Nanobody design against a DUF6514 family protein

The target is a DUF6514 family protein from Eubacteriales, possibly a single domain of it: MIRYRAEKRTFQAENATPYESYCLSCERNGTLILQIADLSFSGPSVEQLAEQCNRLGLSPLHLRDVAEDFLAQGLSDGTPL

The starting nanobody, numbered sequentially along its chain: QVQLQESGGGLVQAGGSLRLSCAASGSFFSHWRVGWYRQAPGKLRELVAAIEYQGFTFYADSVKGRFTISRDNAKNTVYLQMNSLKAEDTAVYYCNAKPTSRLLREQYWGQGTQVTVSS

Here is the predicted structure of the unmutated complex.
């Protein structure tokens, strides 16, 4: 079973203080198989995107395309792709 | 290739304001996350503020309520409005841009602009 979820993680540039950001994770039978790291500072937006991916039964083969569309979407009302 | 140029730094008294600009040359500014980092001598760089293409923002706790990041995509420019400046805001401020595709590891840095806040 393929499941998508938002995951908060810590990121750090070289010689910099750490910061937190959200990833979009893809799991097969509970095992992480693919992840888009450092996708957005907005947890709610990544959570909503993950829920949308689950509702649509998104194939992992399209995860990168979905993430890039999300990143390219202009804010009109905060709706994900 | 993208090049970033910061401007707007200088000397200002405590309580004053400055507006930093980060202008991108090239064609790819509109879909990038842009951030401002600062570094004082002997300290690590600190991510101060960032703005995503979608408009989501990040602010370090030390600047929340005082600094505002914004972008003008038509001018390929990101601004950092710094109000109520304090001595501890003294640093070199660097603009950083990361592409929308997080699978690419490219990022770009400007040369930095000095901000000095006198008491």
């Amino acid at each position: 079973m393929i499941r998508y979820r938002a995951e908060k993680r810590t990121f750090q540039a070289e010689n910099a203080t750490p910061y937190e950001s959200y990833c979009l994770s893809c799991e097969r039978n509970g095992t992480l198989i693919l992840q888009i790291a450092d996708l957005s500072f907005s947890g709610p937006s990544v959570e909503q995107l993950a829920e949308q991916c689950n509702r649509l039964g998104l194939s992992p083969l399209h995860l990168r395309d979905v993430a890039e569309d999300f990143l390219a979407q202009g804010l009109s009302d905060g709706t994900p792709l | 290739q993208v090049q970033l140029q910061e401007s707007g730094g200088g000397l200002v008294q405590a309580g004053g304001s400055l507006r930093l600009s980060c202008a991108a040359s090239g064609s790819f500014f509109s879909h990038w996350r842009v951030g401002w980092y600062r570094q004082a001598p002997g300290k690590l760089r600190e991510l101060v503020a960032a703005i995503e293409y979608q408009g989501f923002t990040f602010y370090a706790d030390s600047v929340k309520g005082r600094f505002t990041i914004s972008r003008d995509n038509a001018k390929n420019t990101v601004y950092l409005q710094m109000n109520s400046l304090k001595a501890e805001d003294t640093a070199v401020y660097y603009c950083n841009a990361k592409p929308t595709s997080r699978l690419l590891r490219e990022q770009y840095w400007g040369q930095g602009t000095q901000v000095t806040v006198s008491s």

All structures and binding changes here are computed predictions, not measurements.

Q: Tyr53 in the nanobody's CDR2 rests against target Ala72, Gln73 and Gly74. Does replacing Tyr53 with Asn leave the target bound more firmly than the starting design does?

A: No, about as firmly, the model predicts. Asn53 hydrogen-bonds to the backbone of target Leu71, perhaps compensating for the lost ring. The starting design remains the current lead.

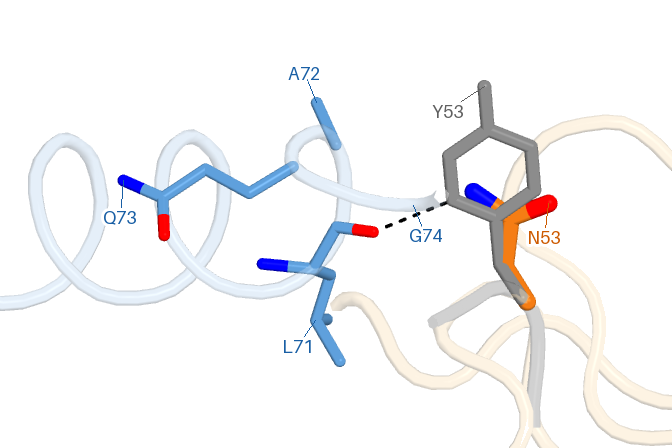
Tyr53 to Asn near target Leu71 to Gly74, with the old side chain gray, the new one orange and target residues blue. Dashes in these pictures mark polar contacts in a single prediction; the text follows the consensus of the predictions, so the two can differ.

Q: Nanobody Phe58, in CDR2, packs against target Phe41. Is the interaction likely to be reinforced by Phe58 to Trp?

A: No, it is likely left much as is. The larger ring keeps Phe41 and also reaches target Tyr19, without predicted benefit. Phe58 stays.

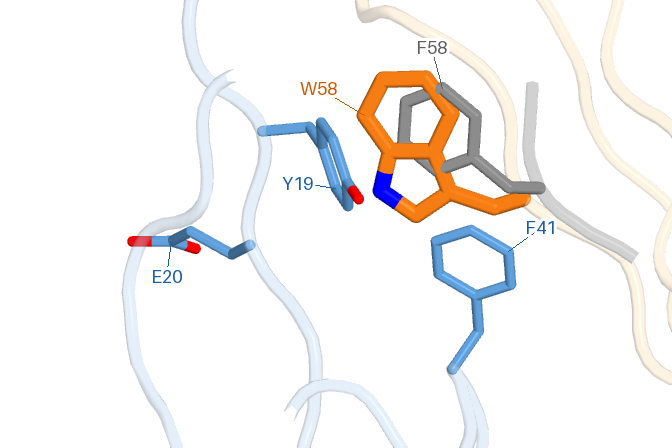
Phe58 to Trp beside target Tyr19 and Phe41.

Q: In the nanobody, Gly55 has no steady contact, Phe56 lies against target Ser42 and Ser45, and CDR3's Arg102 grazes target Ala37. Does a mutant with Gly55 to Lys, Phe56 to Trp and Arg102 to Lys bind more tightly than the current lead?

A: No, it is predicted to bind less tightly and is dropped. Its placement is too uncertain for contacts to explain the loss, and no single replacement can be blamed.

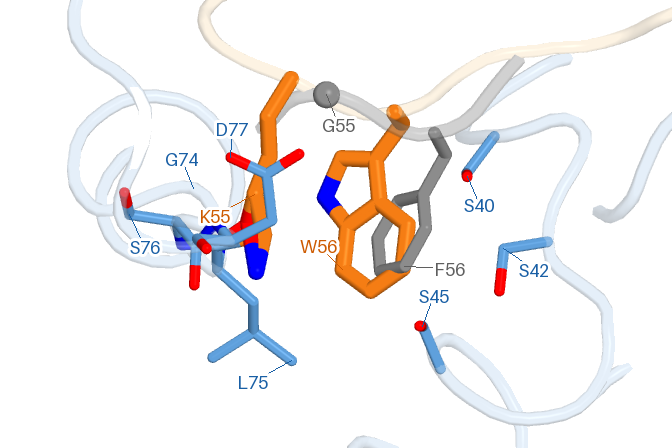
Phe56 to Trp and Gly55 to Lys near target Ser42, Ser45 and Gly74 to Asp77.

Q: CDR2's Gln54 hydrogen-bonds to the backbone of target Phe70 and touches Leu71. If Gln54 to Ser were the only difference from the current lead, would binding remain the same?

A: No, predicted binding increases, and this mutant becomes the current lead. Ser54 only brushes target Leu71, Gln73 and Gly74, while nanobody Leu47 and Phe56 gain contact with target Phe41. A small residue may let the loop settle better, outweighing the lost hydrogen bond.

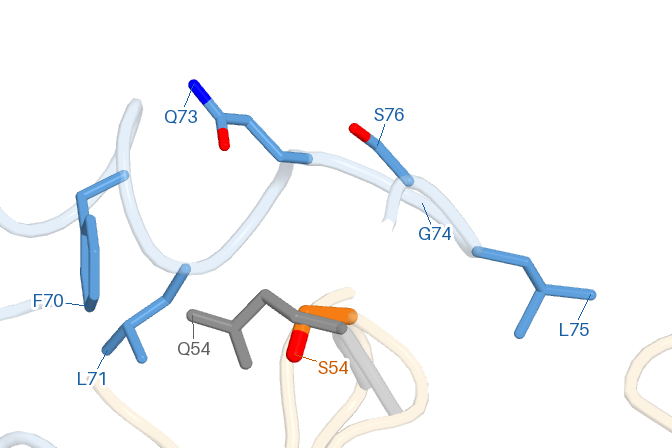
Gln54 to Ser near target Phe70, Leu71, Gln73 and Gly74.

Q: Nanobody Tyr53 now meets target Leu71 and Ala72, Phe56 meets Phe41 and Ser42, and Phe58 meets Phe41. Do Tyr53 to Glu, Phe56 to Tyr and Phe58 to Ser together improve complementarity?

A: No, predicted binding worsens, and the mutant is set aside. Most contacts persist, though position 53 loses target Ala72. More polar side chains may suit the hydrophobic Leu71 and Phe41 poorly, but their effects cannot be separated.

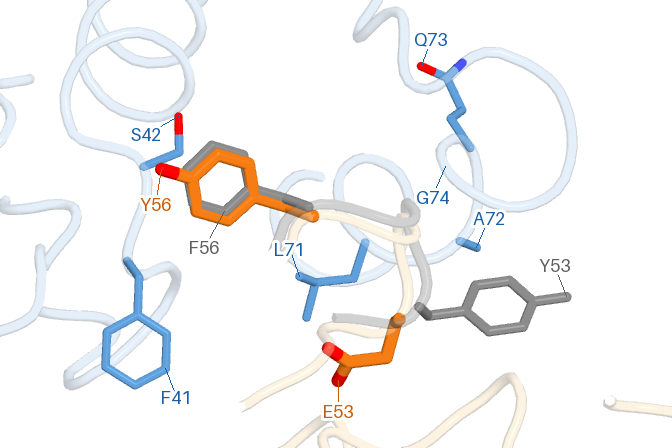
Phe56 to Tyr and Tyr53 to Glu near target Phe41, Ser42, Leu71 and Ala72.

Q: CDR1's His31 touches target Ala72, CDR2's Glu52 hydrogen-bonds to target Ser40 and the Phe41 backbone, and Arg102 skims target Arg64. Do His31 to Arg, Glu52 to Asp and Arg102 to Ser leave the target bound more firmly?

A: No, far less firmly in the prediction, so none is kept. The model finds no reliable binding arrangement, and this mutant alone cannot show which replacement is responsible.

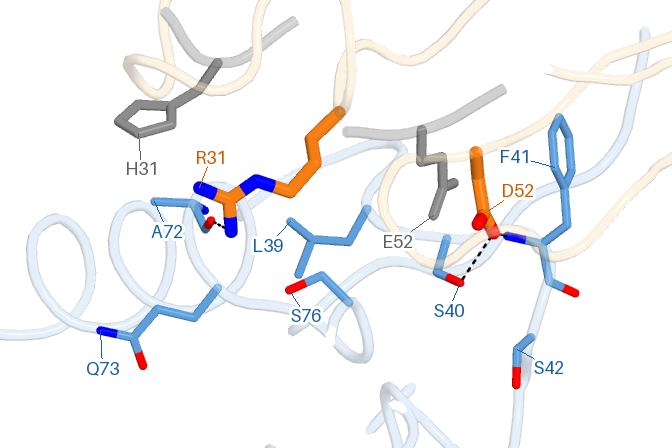
Glu52 to Asp and His31 to Arg near target Ser40, Phe41 and Ala72.

Q: Is the interaction likely to be reinforced by Glu52 to Asp alone, at the nanobody position that hydrogen-bonds to target Ser40 and Phe41?

A: No, it is likely to be severely undermined, again with no dependable placement. Asp keeps the charge but is one carbon shorter, so it may reach this target loop less easily. That could suffice to explain the previous loss. Glu52 stays.

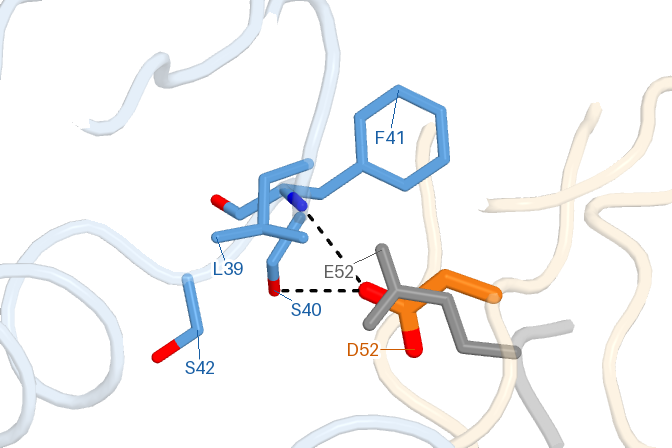
Glu52 to Asp beside target Leu39 to Ser42.

Q: Nanobody Tyr53 contacts target Leu71 and Ala72, Gly55 has no steady partner, and Arg102 lightly touches target Arg64. Does the mutant with Tyr53 to Leu, Gly55 to Pro and Arg102 to Tyr bind more tightly?

A: No, it is predicted to bind much less tightly and is discarded. It has no trustworthy position on the target. Proline might distort CDR2 by restricting a flexible backbone, but that replacement is not isolated.

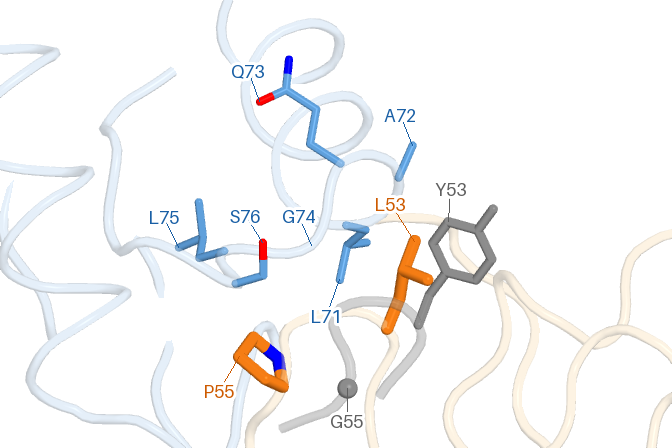
Tyr53 to Leu and Gly55 to Pro near target Leu71 to Ser76.

Q: Nanobody His31 touches target Ala72, Tyr53 touches Leu71 and Ala72, and CDR3's Ser101 grazes target Arg64 and Glu68. With His31 to Arg, Tyr53 to His and Ser101 to Leu, would binding remain the same?

A: No, it is predicted to increase, making this the current lead. The nanobody shifts on the target. Arg31 keeps Ala72, His53 packs against Phe70 and Leu71 and hydrogen-bonds to the Phe70 backbone, and Leu101 lies against Ala67, Glu68 and Leu71. Better coverage of this helix's hydrophobic face is a plausible reason, though credit belongs to the set.

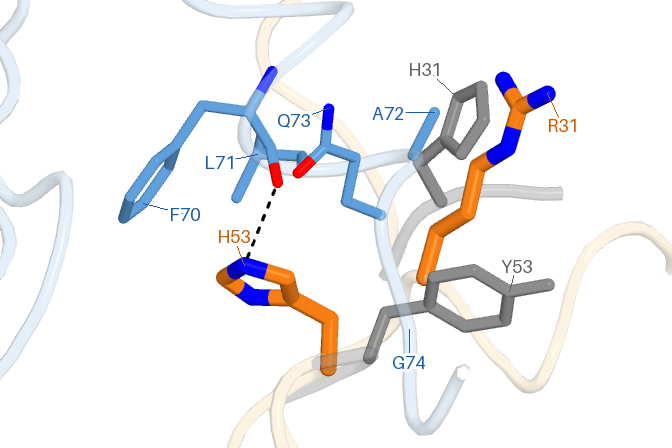
Tyr53 to His and His31 to Arg near target Phe70, Leu71 and Ala72.

Q: CDR1's Arg33 forms a salt bridge with target Asp38, hydrogen-bonds to its backbone and packs against Phe41. Does Arg33 to Ile improve complementarity?

A: No, predicted binding worsens sharply. Ile33 scarcely reaches Phe41, and its short, nonpolar side chain offers Asp38 neither charge nor hydrogen bond, which probably explains the loss. Arg33 stays.

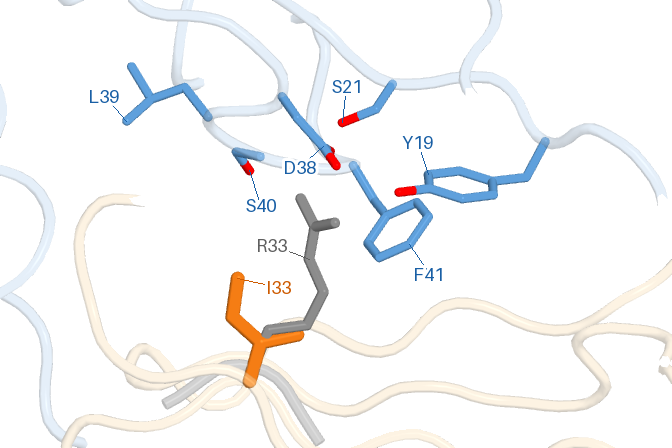
Arg33 to Ile near target Asp38 and Phe41.

Q: Nanobody Phe58 still rests on target Phe41. Does Phe58 to Ile leave the target bound more firmly than the current lead does?

A: Yes, more firmly by prediction, and it becomes the current lead. Ile58 keeps Phe41. Nanobody Arg31 gains target Leu71, Arg33 gains a hydrogen bond to target Ser21, and Lys98 packs against target Asp38, while some contacts elsewhere lapse. Since Trp brought no gain, a compact hydrophobic residue may let the neighbors seat better.

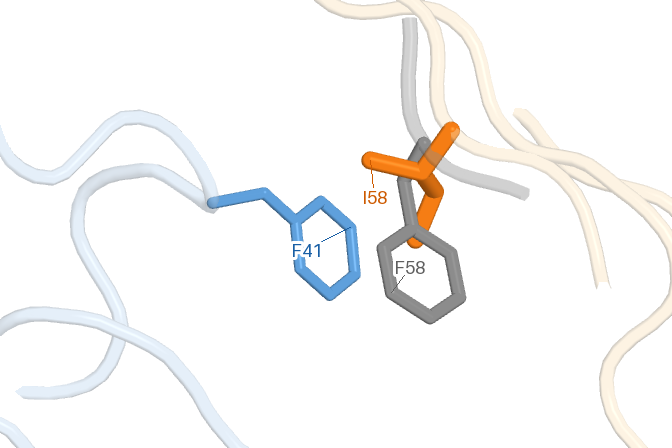
Phe58 to Ile beside target Phe41.

Q: Nanobody Glu52 bonds to target Ser40 and Phe41, Phe56 covers Phe41 and Ser42, and CDR3's Lys98 hydrogen-bonds to the target Asp38 backbone. Is the interaction likely to be reinforced by Glu52 to Asp, Phe56 to Asn and Lys98 to Arg?

A: No, it is likely undermined, and the current lead stands. Asn56 loses Phe41, Arg98 trades the backbone bond for a salt bridge, and nanobody His53 loses its bond to target Phe70. Asp52 keeps Glu's contacts here, so short reach cannot be the whole story at that position.

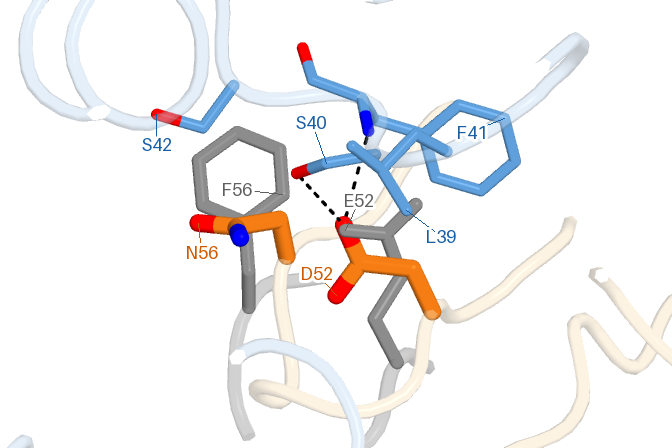
Glu52 to Asp and Phe56 to Asn beside target Ser40, Phe41 and Ser42.

Q: Nanobody Ser54 makes only faint contact with target Gln73, Gly74 and Leu75. Does the Ser54 to Arg mutant bind more tightly?

A: No, far less tightly in the model, so it is not kept. Arg54 hydrogen-bonds to the target Phe70 backbone and packs against Phe70 and Gln73, but the nanobody shifts. Its Arg31 loses target Leu71 and Ala72, and Arg33 loses target Ser21. The long side chain seems to gain local contacts at the expense of overall fit.

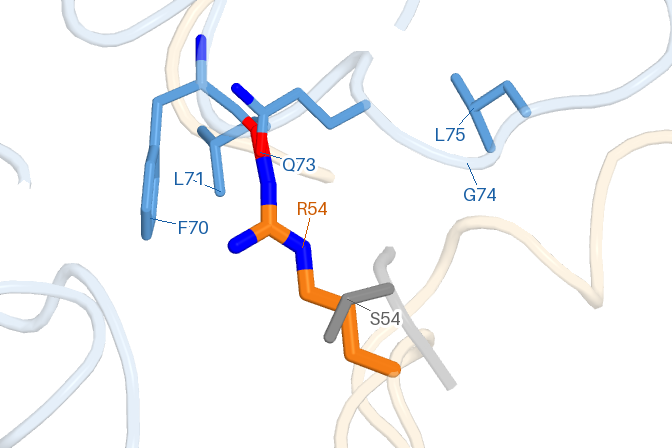
Ser54 to Arg near target Phe70, Gln73, Gly74 and Leu75.

Q: If Ser54 to Gln were the only difference, restoring the nanobody's original residue beside target Gln73 to Leu75, would binding remain the same?

A: No, predicted binding decreases greatly. Gln54 regains its bond to the target Phe70 backbone, but the nanobody shifts and Arg31 and Arg33 lose the same partners as with Arg54. Both long side chains fare worse than Ser, suggesting that this position needs to be small. Ser54 stays.

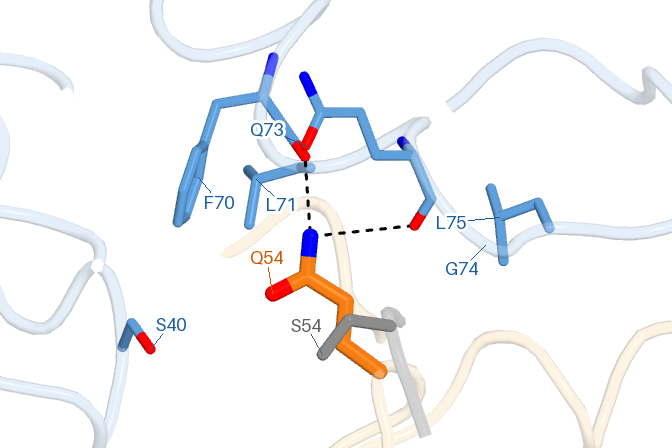
Ser54 to Gln near target Phe70 and Gln73 to Leu75.

Q: CDR3's Gln107 hydrogen-bonds to target Tyr19. Does Gln107 to Tyr improve complementarity?

A: No, predicted binding is essentially unchanged, and Gln107 stays. Tyr107 keeps that bond, adds one to target Asp38 and touches Ala13. The contacts do not explain the lack of gain.

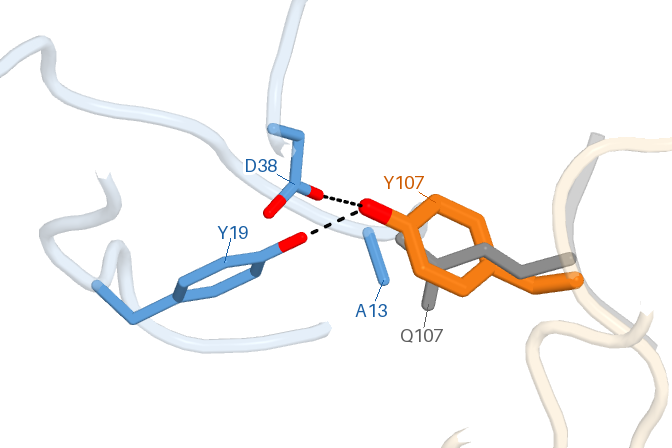
Gln107 to Tyr near target Ala13, Tyr19 and Asp38.

Q: Nanobody Lys98 packs against target Asp38 and hydrogen-bonds to its backbone. Does Lys98 to Arg alone leave the target bound more firmly?

A: No, less firmly, according to the prediction. Arg98 forms a salt bridge with Asp38, but nanobody Arg33 loses its bond to that residue's backbone, Gln107 loses its bond to target Tyr19, and Arg102 approaches the like-charged target Arg64. The bulkier group probably disturbs its neighbors. Lys98 stays.

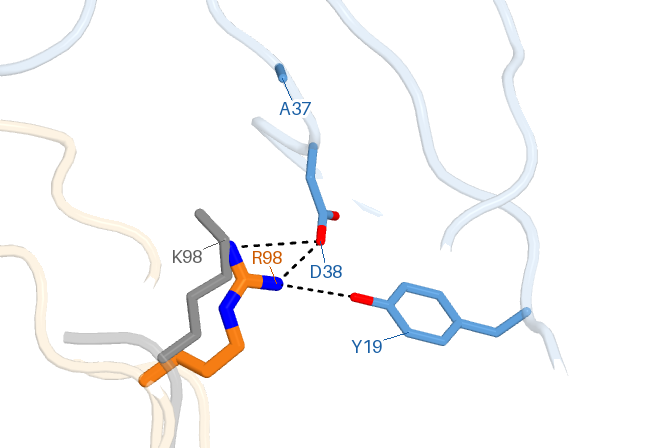
Lys98 to Arg near target Tyr19, Ala37 and Asp38.

Q: Nanobody Phe56 lies against target Phe41 and Ser42. Is the interaction likely to be reinforced by Phe56 to Asn alone?

A: No, it is likely to be greatly undermined, so Phe56 stays. Asn56 only skims target Ser40 to Ser42, presumably too small and polar to stand in for the ring. The earlier mutant combining it with Asp52 and Arg98 suffered less, so these predicted effects do not simply add.

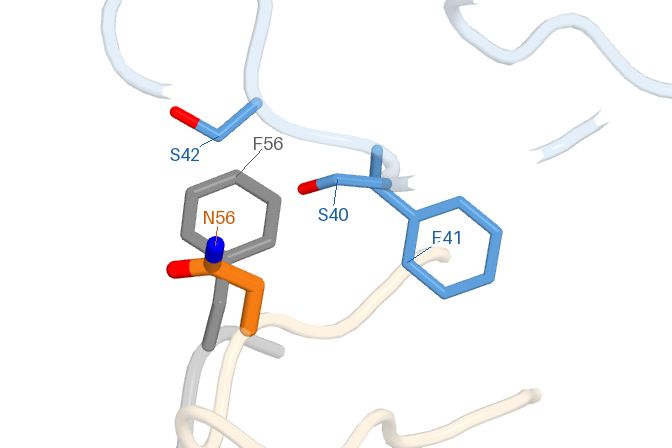
Phe56 to Asn beside target Ser40, Phe41 and Ser42.

The best design carries His31 to Arg, Tyr53 to His, Gln54 to Ser, Phe58 to Ile and Ser101 to Leu. It has a confidently modelled interface and is predicted to bind far better than the start: QVQLQESGGGLVQAGGSLRLSCAASGSFFSRWRVGWYRQAPGKLRELVAAIEHSGFTIYADSVKGRFTISRDNAKNTVYLQMNSLKAEDTAVYYCNAKPTLRLLREQYWGQGTQVTVSS

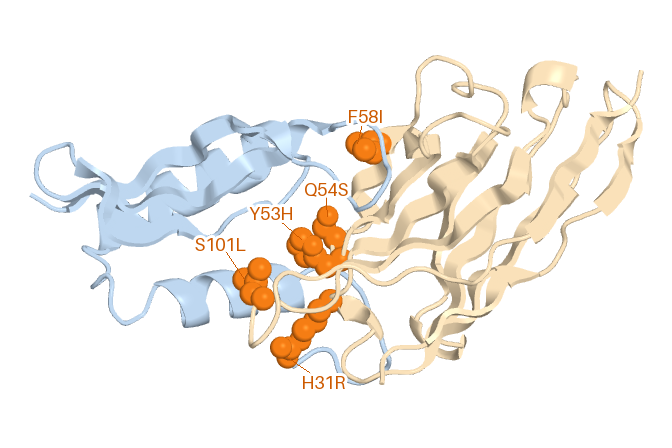
The final complex, with the target pale blue, the nanobody pale orange and side chains that differ from the start as orange spheres.

Against the target's Asp38 to Ser42 loop, the predictions favor a nanobody with Arg33 and Lys98 engaging Asp38, Glu52 hydrogen-bonding to Ser40 and Phe41, and aromatic Phe56 and compact, hydrophobic Ile58 covering Phe41. On the target helix around Leu71, they favor Arg31, His53 and Leu101 as a group, with a small residue at position 54 nearby. Framework Leu44 and Arg45 also contact target Asn15 to Thr17, though no mutant tests them.

The predictions argue against removing Arg33's charged side chain, shortening Glu52, placing long residues at 54, making 56 small and polar, or exchanging Lys98 for Arg. Larger aromatics at 58 and 107 add contacts without predicted gain, so a new contact is best judged by its effect on the whole interface.